The binder covers a patch of gluconokinase where acidic side chains lie beside a short helix bearing exposed proline, isoleucine and methionine. It is a minibinder of 75 residues, and it meets this surface mainly through its first and fourth helices. All structures and binding effects described here are computed predictions, not experimental measurements.

Target sequence: MSIEYKSEAAAVRRFPGSIVVMGVSGSGKSSVGEAIAEACGYPFIEGDALHPPENIRKMSEGIPLTDDDRWPWLAAIGERLASREPVVVSCSALKRSYRDKLRESAPGGLAFVFLHGSESVLAERMHHRTGHFMPSSLLQTQLETLEDPRGEVRTVAVDVAQPLAEIVREALAGLARL

Starting binder: SERKFKVLLEALKNPEFQKNASKDLLDLLKEFGIDAPDDDSEEGREEIANISIEAMRKNEDFLEKAYLIIARMFS

A model of the two together, with the target as the first chain:
Amino acid sequence: MSIEYKSEAAAVRRFPGSIVVMGVSGSGKSSVGEAIAEACGYPFIEGDALHPPENIRKMSEGIPLTDDDRWPWLAAIGERLASREPVVVSCSALKRSYRDKLRESAPGGLAFVFLHGSESVLAERMHHRTGHFMPSSLLQTQLETLEDPRGEVRTVAVDVAQPLAEIVREALAGLARL
Amino acid sequence: SERKFKVLLEALKNPEFQKNASKDLLDLLKEFGIDAPDDDSEEGREEIANISIEAMRKNEDFLEKAYLIIARMFS
């Protein structure tokens, strides 16, 4: 457990619910989610690993997923969130209906950490990771799909235009104030 | 699982996917101690894909991690 976040993590553990780290591709959901999970002593779950093979096939062929394609995936995530012990899950969760589905699955409570940034910041983050610029149409489609969660219940927003440690600190501080 | 392997096998036939995934797959191969060309040519990317397919067939842990790479690219 990182000593850097000890007091914030202790405050977060008083909240009895699970945590979903959300945002568009390139926002750092997995890295931030892993760090939050480590700081709190919670398991971390890659939401994307729970996609059924049919969804992976469609995505690999460039075919957009529909809401009907996503419900089984969100249900699988929800099964993990129904656990008696808190977990941290990475999940894009771009629509409010998706977030509401996840909230329904977590009767012990659920918080969201929304990782946000401008299109240019998100594109740069992906370029540094892969060595390739993300196609602007893909990122723009996700940003257009995103229904901004700020103002929703138990939702913390953190700007990604800062180092990982600052993102994690800000996320934990925000979670602690819920 | 066999369904995950079949899906990844078909996805890795796609040159655009090869281009987008090659760096992550190469890093994964290195993690498992498997040699592959460190080369971003079309031929190098195809070779990385072929080596990755063989690794997925032989090693379930490799398969699960490769599945995550693909799922994260588009989710």
């Amino acid at each position: 457990m990182s000593i850097e976040y000890k007091s914030e993590a202790a405050a977060v553990r008083r909240f009895p619910g699970s945590i979903v780290v959300m945002g568009v591709s390139g926002s750092g959901k997995s890295s931030v989610g892993e760090a939050i999970a480590e700081a709190c002593g919670y398991p971390f779950i890659e939401g994307d690993a729970l996609h059924p093979p049919e969804n992976i096939r469609k995505m690999s062929e460039g075919i957009p997923l529909t809401d009907d394609d996503r419900w089984p995936w969100l249900a699988a995530i929800g099964e993990r969130l129904a656990s008696r012990e808190p977990v941290v899950v990475s999940c894009s969760a771009l629509k409010r209906s998706y977030r509401d589905k996840l909230r329904e699955s977590a009767p012990g409570g659920l918080a969201f950490v929304f990782l946000h940034g401008s299109e240019s910041v998100l594109a740069e983050r992906m370029h540094h990771r892969t060595g390739h610029f993300m196609p602007s149409s893909l990122l723009q489609t996700q940003l257009e799909t995103l229904e901004d969660p700020r103002g929703e219940v138990r939702t913390v927003a953190v700007d990604v235009a800062q180092p990982l440690a600052e993102i994690v600190r800000e996320a934990l501080a925000g979670l602690a104030r819920l | 699982s066999e369904r995950k392997f079949k899906v990844l096998l078909e996805a890795l036939k796609n040159p655009e996917f090869q281009k987008n995934a090659s760096k992550d797959l190469l890093d994964l191969l290195k993690e498992f101690g498997i040699d592959a060309p460190d080369d971003d040519s079309e031929e190098g990317r195809e070779e990385i894909a072929n080596i990755s397919i063989e690794a997925m067939r032989k090693n379930e842990d490799f398969l699960e991690k490769a599945y995550l790479i693909i799922a994260r690219m588009f989710s």

Each variant is made from, and compared with, the best design so far, called the template.

## Variant 1

Does mutating serine 75 to tyrosine raise, lower or preserve binding to the target?

It lowers predicted binding. Ser75, the binder's last residue, hydrogen bonds to target Asp48, whereas the tyrosine variant cannot be placed reliably on the target. The ring may be too bulky here. The template keeps serine.

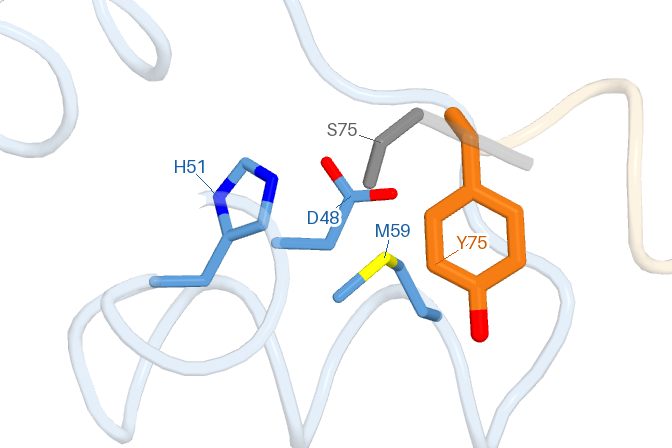
Serine 75 (gray) to tyrosine (orange), with target Asp48, His51 and Met59 in blue. Throughout, dashed lines are the polar contacts of just the one model drawn; the text goes by what most predictions agree on, which may be fewer bonds.

## Variant 2

What does serine 75 to leucine do to the interaction?

It loosens the modelled interaction, and the template stands. Leucine has no hydroxyl to offer target Asp48, and the binder's placement becomes uncertain, suggesting that a larger, nonpolar side chain suits this acidic spot poorly.

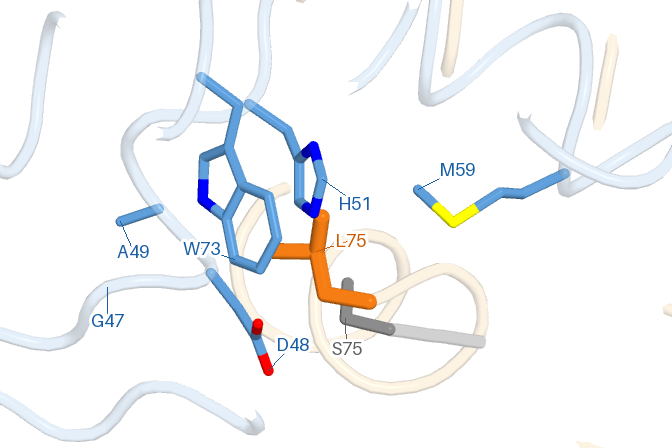
Serine 75 to leucine, overlaid on the template's pose, near target Asp48, His51 and Met59.

## Variant 3

How would arginine 3 to serine change the binder's engagement with the target?

It strengthens predicted engagement, and this variant becomes the template. In the binder's first helix, Arg3 rests against target Pro53 and forms a salt bridge with target Glu54. Serine keeps only the proline contact, so the contacts alone do not explain the gain.

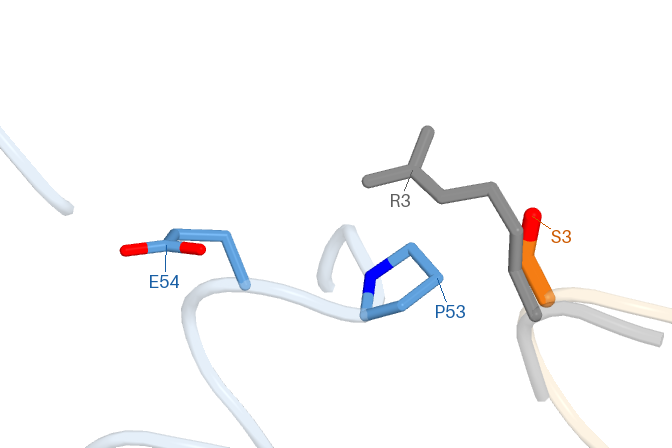
Arginine 3 to serine, with target Pro53 and Glu54.

## Variant 4

Does alanine 71 to leucine render the binder less effective?

Yes, it is predicted to be far less effective. Ala71, in the binder's fourth helix, sits against target Asp48, and with leucine no dependable arrangement emerges. A methyl group probably fits where a branched chain cannot. Alanine stays.

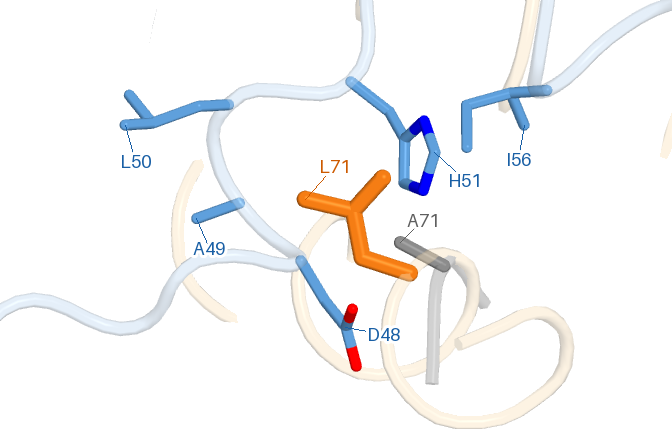
Alanine 71 to leucine, overlaid on the template's pose, near target Asp48, Ala49 and Ile56.

## Variant 5

Does arginine 72 to phenylalanine hurt or help binding?

It hurts predicted binding badly. Arg72, in the binder's fourth helix, hydrogen bonds to target Ser30, forms a salt bridge with target Glu46 and touches target Asp48. Phenylalanine can supply neither polar interaction, which may be why the variant finds no convincing position. The template is unchanged.

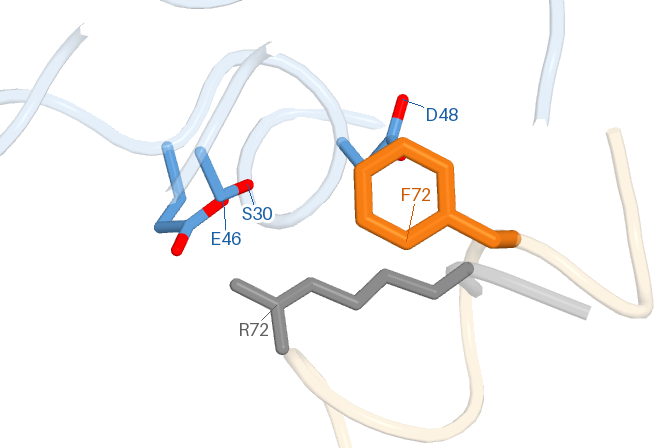
Arginine 72 to phenylalanine, overlaid on the template's pose, with target Ser30, Glu46 and Asp48.

## Variant 6

Does lysine 19 to leucine raise, lower or preserve binding?

It roughly preserves predicted binding. Either side chain, in the binder's second helix, only grazes target His132, so its chemistry seems to matter little. The template retains lysine.

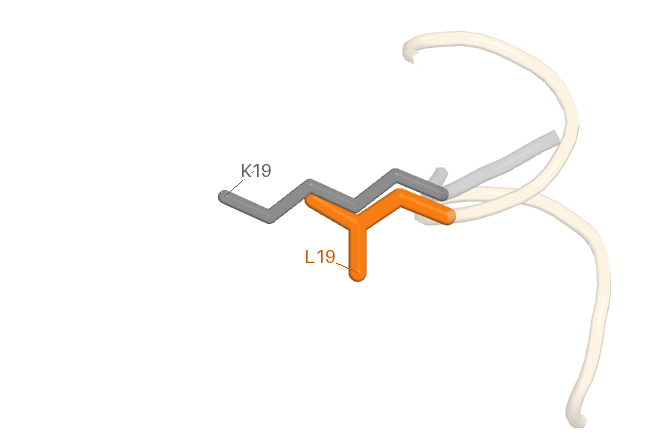
Lysine 19 to leucine, with no target residue near enough to draw.

## Variant 7

What does phenylalanine 74 to leucine do to the interaction?

It tightens the modelled interaction and is carried forward. At the end of the binder's fourth helix, Phe74 lies against target Met59 and Ser60. Leucine reaches target His51, Asn55, Ile56, Met59 and Leu65, and its backbone hydrogen bonds to target Arg70.

Binder Phe17 and Met73 also gain contact with target Met59, and binder Ile70 with target Ile56, while binder Ser3 eases off target Pro53. The smaller side chain may let these largely nonpolar surfaces nest more closely.

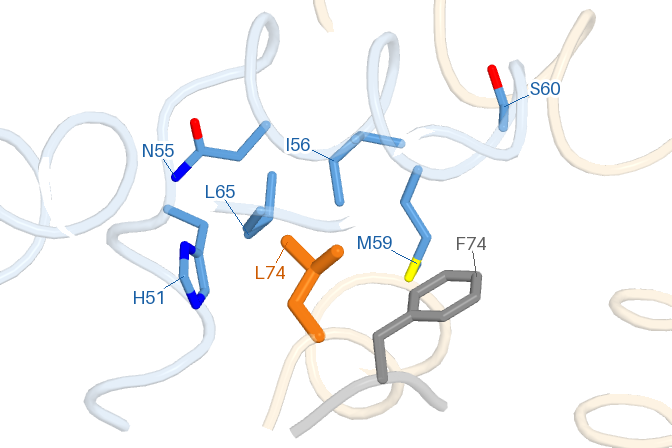
Phenylalanine 74 to leucine, with target His51, Asn55, Ile56, Met59, Ser60 and Leu65.

## Variant 8

How would serine 3 to glutamate, together with leucine 68 to alanine, change engagement?

The pair strengthens predicted engagement, and both mutations enter the template. Binder Glu3 leans on target Pro53, which serine only brushed. In the fourth helix, binder Leu68 covered target Glu46, Asp48 and Ala49, whereas alanine scarcely reaches Ala49.

The binder shifts: its Arg72, Leu74 and Ser75 settle against target Glu46, Ser60 and Asp48, respectively, while its Phe17, Lys23 and Ile70 leave target Met59, Thr130 and Ile56. Removing a greasy group from two carboxylates may help, but neither mutation can be credited alone.

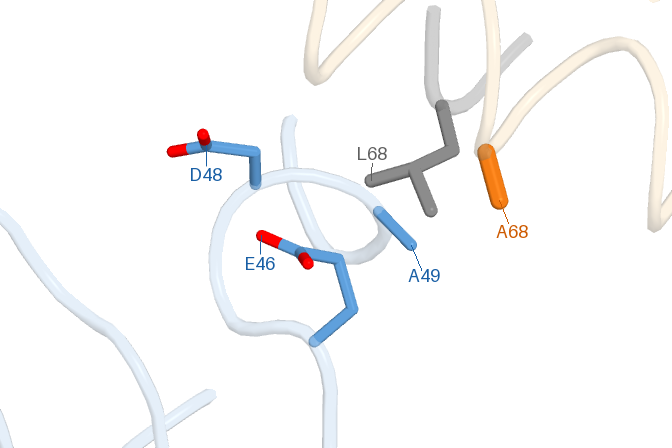
Leucine 68 to alanine, with target Glu46, Asp48 and Ala49.

## Variant 9

Do lysine 4 to glutamine and alanine 71 to arginine together render the binder less effective?

Yes, far less effective in the prediction, and neither is kept. Binder Lys4, in the first helix, hardly meets target Pro53, while binder Ala71 abuts target Asp48. The variant has no reliable placement. Crowding at position 71 would fit the leucine result there, though the two mutations' effects cannot be separated.

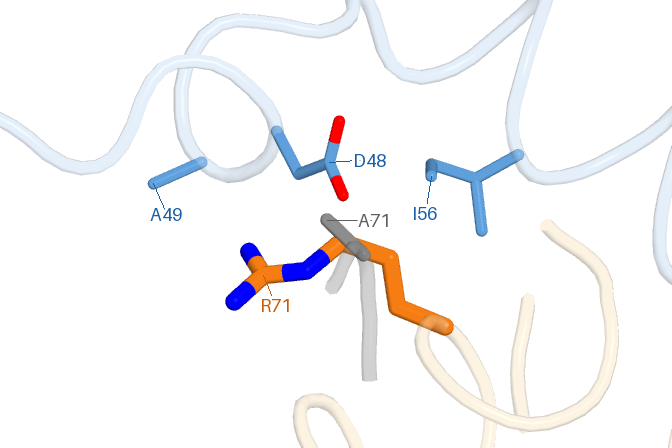
Alanine 71 to arginine, with target Asp48, Ala49 and Ile56.

## Variant 10

Does mutating the binder's glutamate 54 to aspartate hurt or help binding?

Neither: predicted binding is about the same. This position in the third helix makes no lasting target contact with either side chain, and its charge is conserved. The template keeps glutamate.

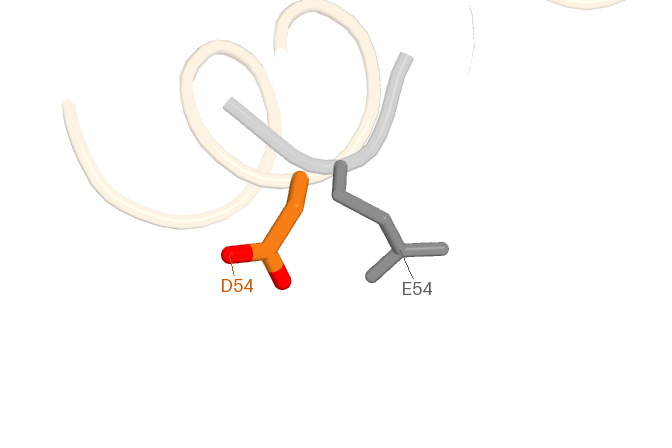
Binder glutamate 54 to aspartate, with no target residue near enough to draw.

## Variant 11

Does arginine 72 to alanine raise, lower or preserve binding?

It lowers predicted binding sharply, so arginine stays. Binder Arg72 lies against target Glu46 in a salt bridge, although close to the positive target Arg129. Alanine leaves the binder's position unresolved, suggesting that the Glu46 contact outweighs any repulsion.

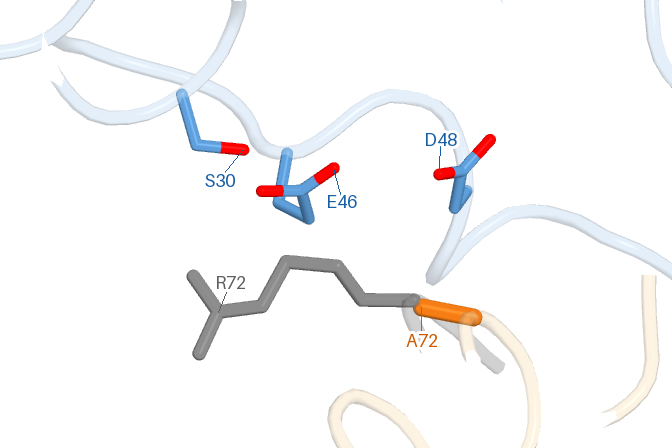
Arginine 72 to alanine, overlaid on the template's pose, with target Ser30, Glu46 and Asp48.

## Variant 12

What does serine 75 to histidine do to the interaction?

It loosens the modelled interaction and is dropped. In this template, binder Ser75 touches target Asp48, and its backbone hydrogen bonds to target Ser25. Histidine instead meets target Leu138, with a backbone hydrogen bond to target Arg70. Binder Leu74 trades target Ser60 for His51, Asn55 and Ile56. The new contacts apparently fail to repay those lost.

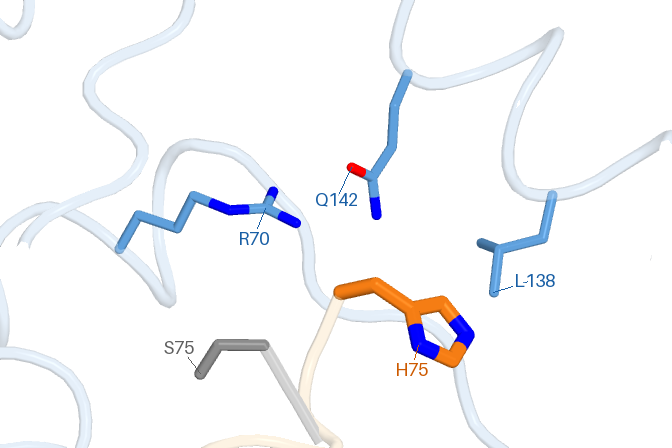
Serine 75 to histidine, with the template overlaid on the new pose, near target Arg70, Leu138 and Gln142.

## Variant 13

How would serine 75 to valine change engagement?

It greatly weakens predicted engagement, and serine remains. Valine gives up target Ser25 and Asp48 and merely skims target Gln142. Binder Tyr67 gains contact with target Ala49, but binder Glu3 approaches the similarly charged target Glu54. Valine fares worse than the larger histidine, so branching near the backbone or lost polarity may matter besides size.

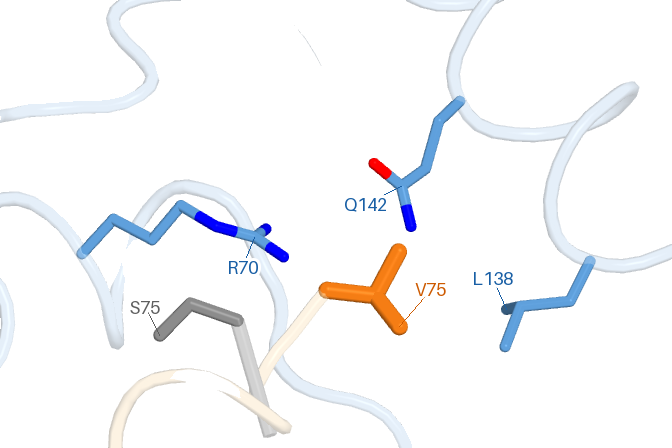
Serine 75 to valine, with the template overlaid on the new pose, near target Arg70, Leu138 and Gln142.

## Variant 14

Does arginine 72 to asparagine render the binder less effective?

Yes, it is computed to be far less effective. The salt bridge to target Glu46 disappears and the binder sits differently, with asparagine just brushing target Arg129 and Thr130. A short, neutral amide seems a poor substitute for a long cation. The template stands.

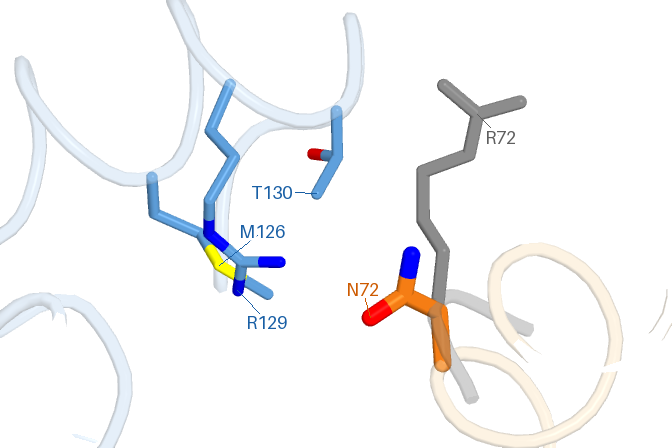
Arginine 72 to asparagine, with the template overlaid on the new pose, near target Met126, Arg129 and Thr130.

## Variant 15

Does glutamate 3 to arginine hurt or help binding?

It hurts predicted binding severely, so glutamate stays. Binder Glu3 rests on target Pro53, whereas the arginine variant has no trustworthy placement. Repulsion from target Arg57 is one possible cause. Arginine also trailed serine here, although it formed a salt bridge in the starting design.

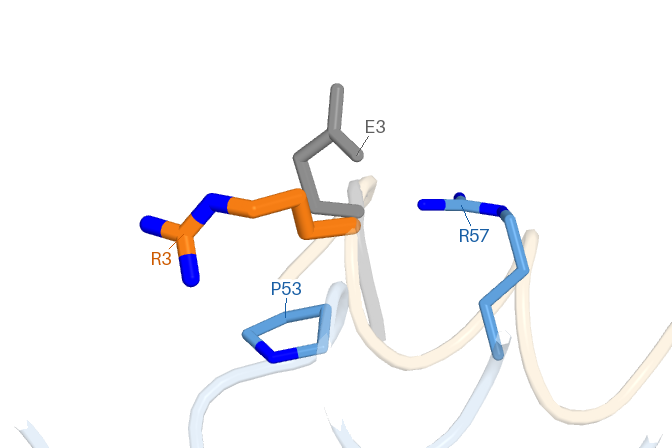
Glutamate 3 to arginine, overlaid on the template's pose, with target Pro53 and Arg57.

## Variant 16

Does alanine 11 to isoleucine raise, lower or preserve binding?

It raises predicted binding and joins the template. Ala11, in the binder's first helix, hardly reaches target Ser60, while isoleucine makes full contact with it. The larger side chain probably fills a gap at the edge of the interface.

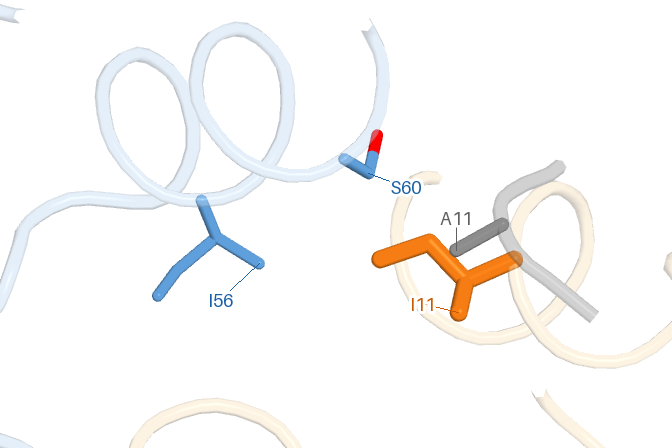
Alanine 11 to isoleucine, with target Ile56 and Ser60.

## Variant 17

With binder Ile11 in place, what does arginine 72 to asparagine do to the interaction?

It greatly loosens the modelled interaction and is not kept. Arginine's packing and salt bridge with target Glu46 are lost, and no clear binding arrangement remains. The added contact in the first helix apparently cannot compensate.

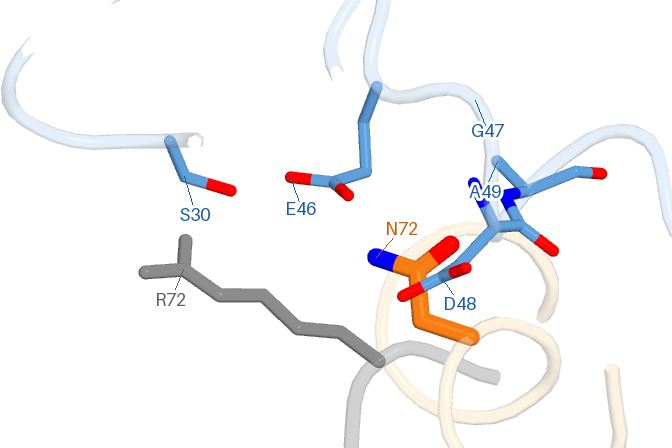
Arginine 72 to asparagine, overlaid on the template's pose, near target Ser30, Glu46 and Asp48.

## Variant 18

How would phenylalanine 17 to methionine, together with arginine 72 to lysine, change engagement?

They leave predicted engagement about unchanged, and the template stands. Binder Phe17, in the second helix, presses on target Ser60, which methionine only grazes. Lysine still lies against target Glu46, though without the salt bridge. Its length and charge may suffice, but it is not tested alone.

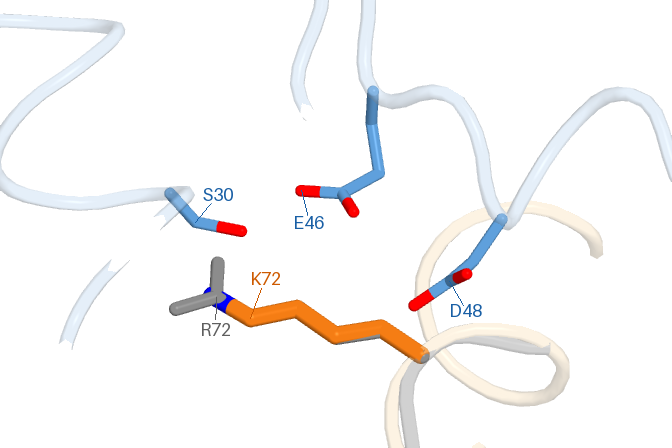
Arginine 72 to lysine, with target Ser30, Glu46 and Asp48.

## The best design

Variant 16 is the best overall and is predicted to bind far better than the start. Relative to that design, it carries arginine 3 to glutamate, alanine 11 to isoleucine, leucine 68 to alanine and phenylalanine 74 to leucine.

Final binder: SEEKFKVLLEILKNPEFQKNASKDLLDLLKEFGIDAPDDDSEEGREEIANISIEAMRKNEDFLEKAYAIIARMLS

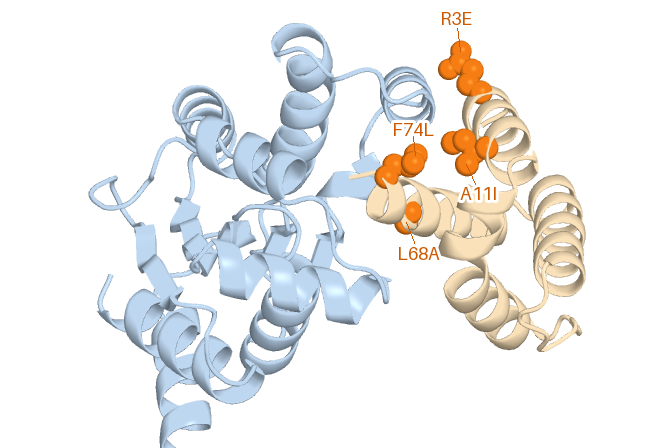
The final complex, with the target pale blue, the binder pale orange and side chains that differ from the start as orange spheres.

## What this target wants

Facing the target's acidic patch, the predictions favor a long, positive side chain at binder position 72 for Glu46, and small residues against Asp48: alanine at 71 and serine at 75.

Along the target's short helix, they favor nonpolar contact, with binder Leu74 on target Met59 and Ser60, and binder Ile11 also on Ser60. Binder Glu3 and Ala68 are favored as a pair. Three unvaried binder residues complete the modelled interface: Val7 against target Ile56 and Arg57, Glu10 in a salt bridge with that arginine, and Tyr67, which touches Ile56 and hydrogen bonds to the backbone of target His51 and Pro52.

The predictions argue against bulk at binder position 71, larger replacements for serine at 75, neutral residues at 72 and arginine at 3.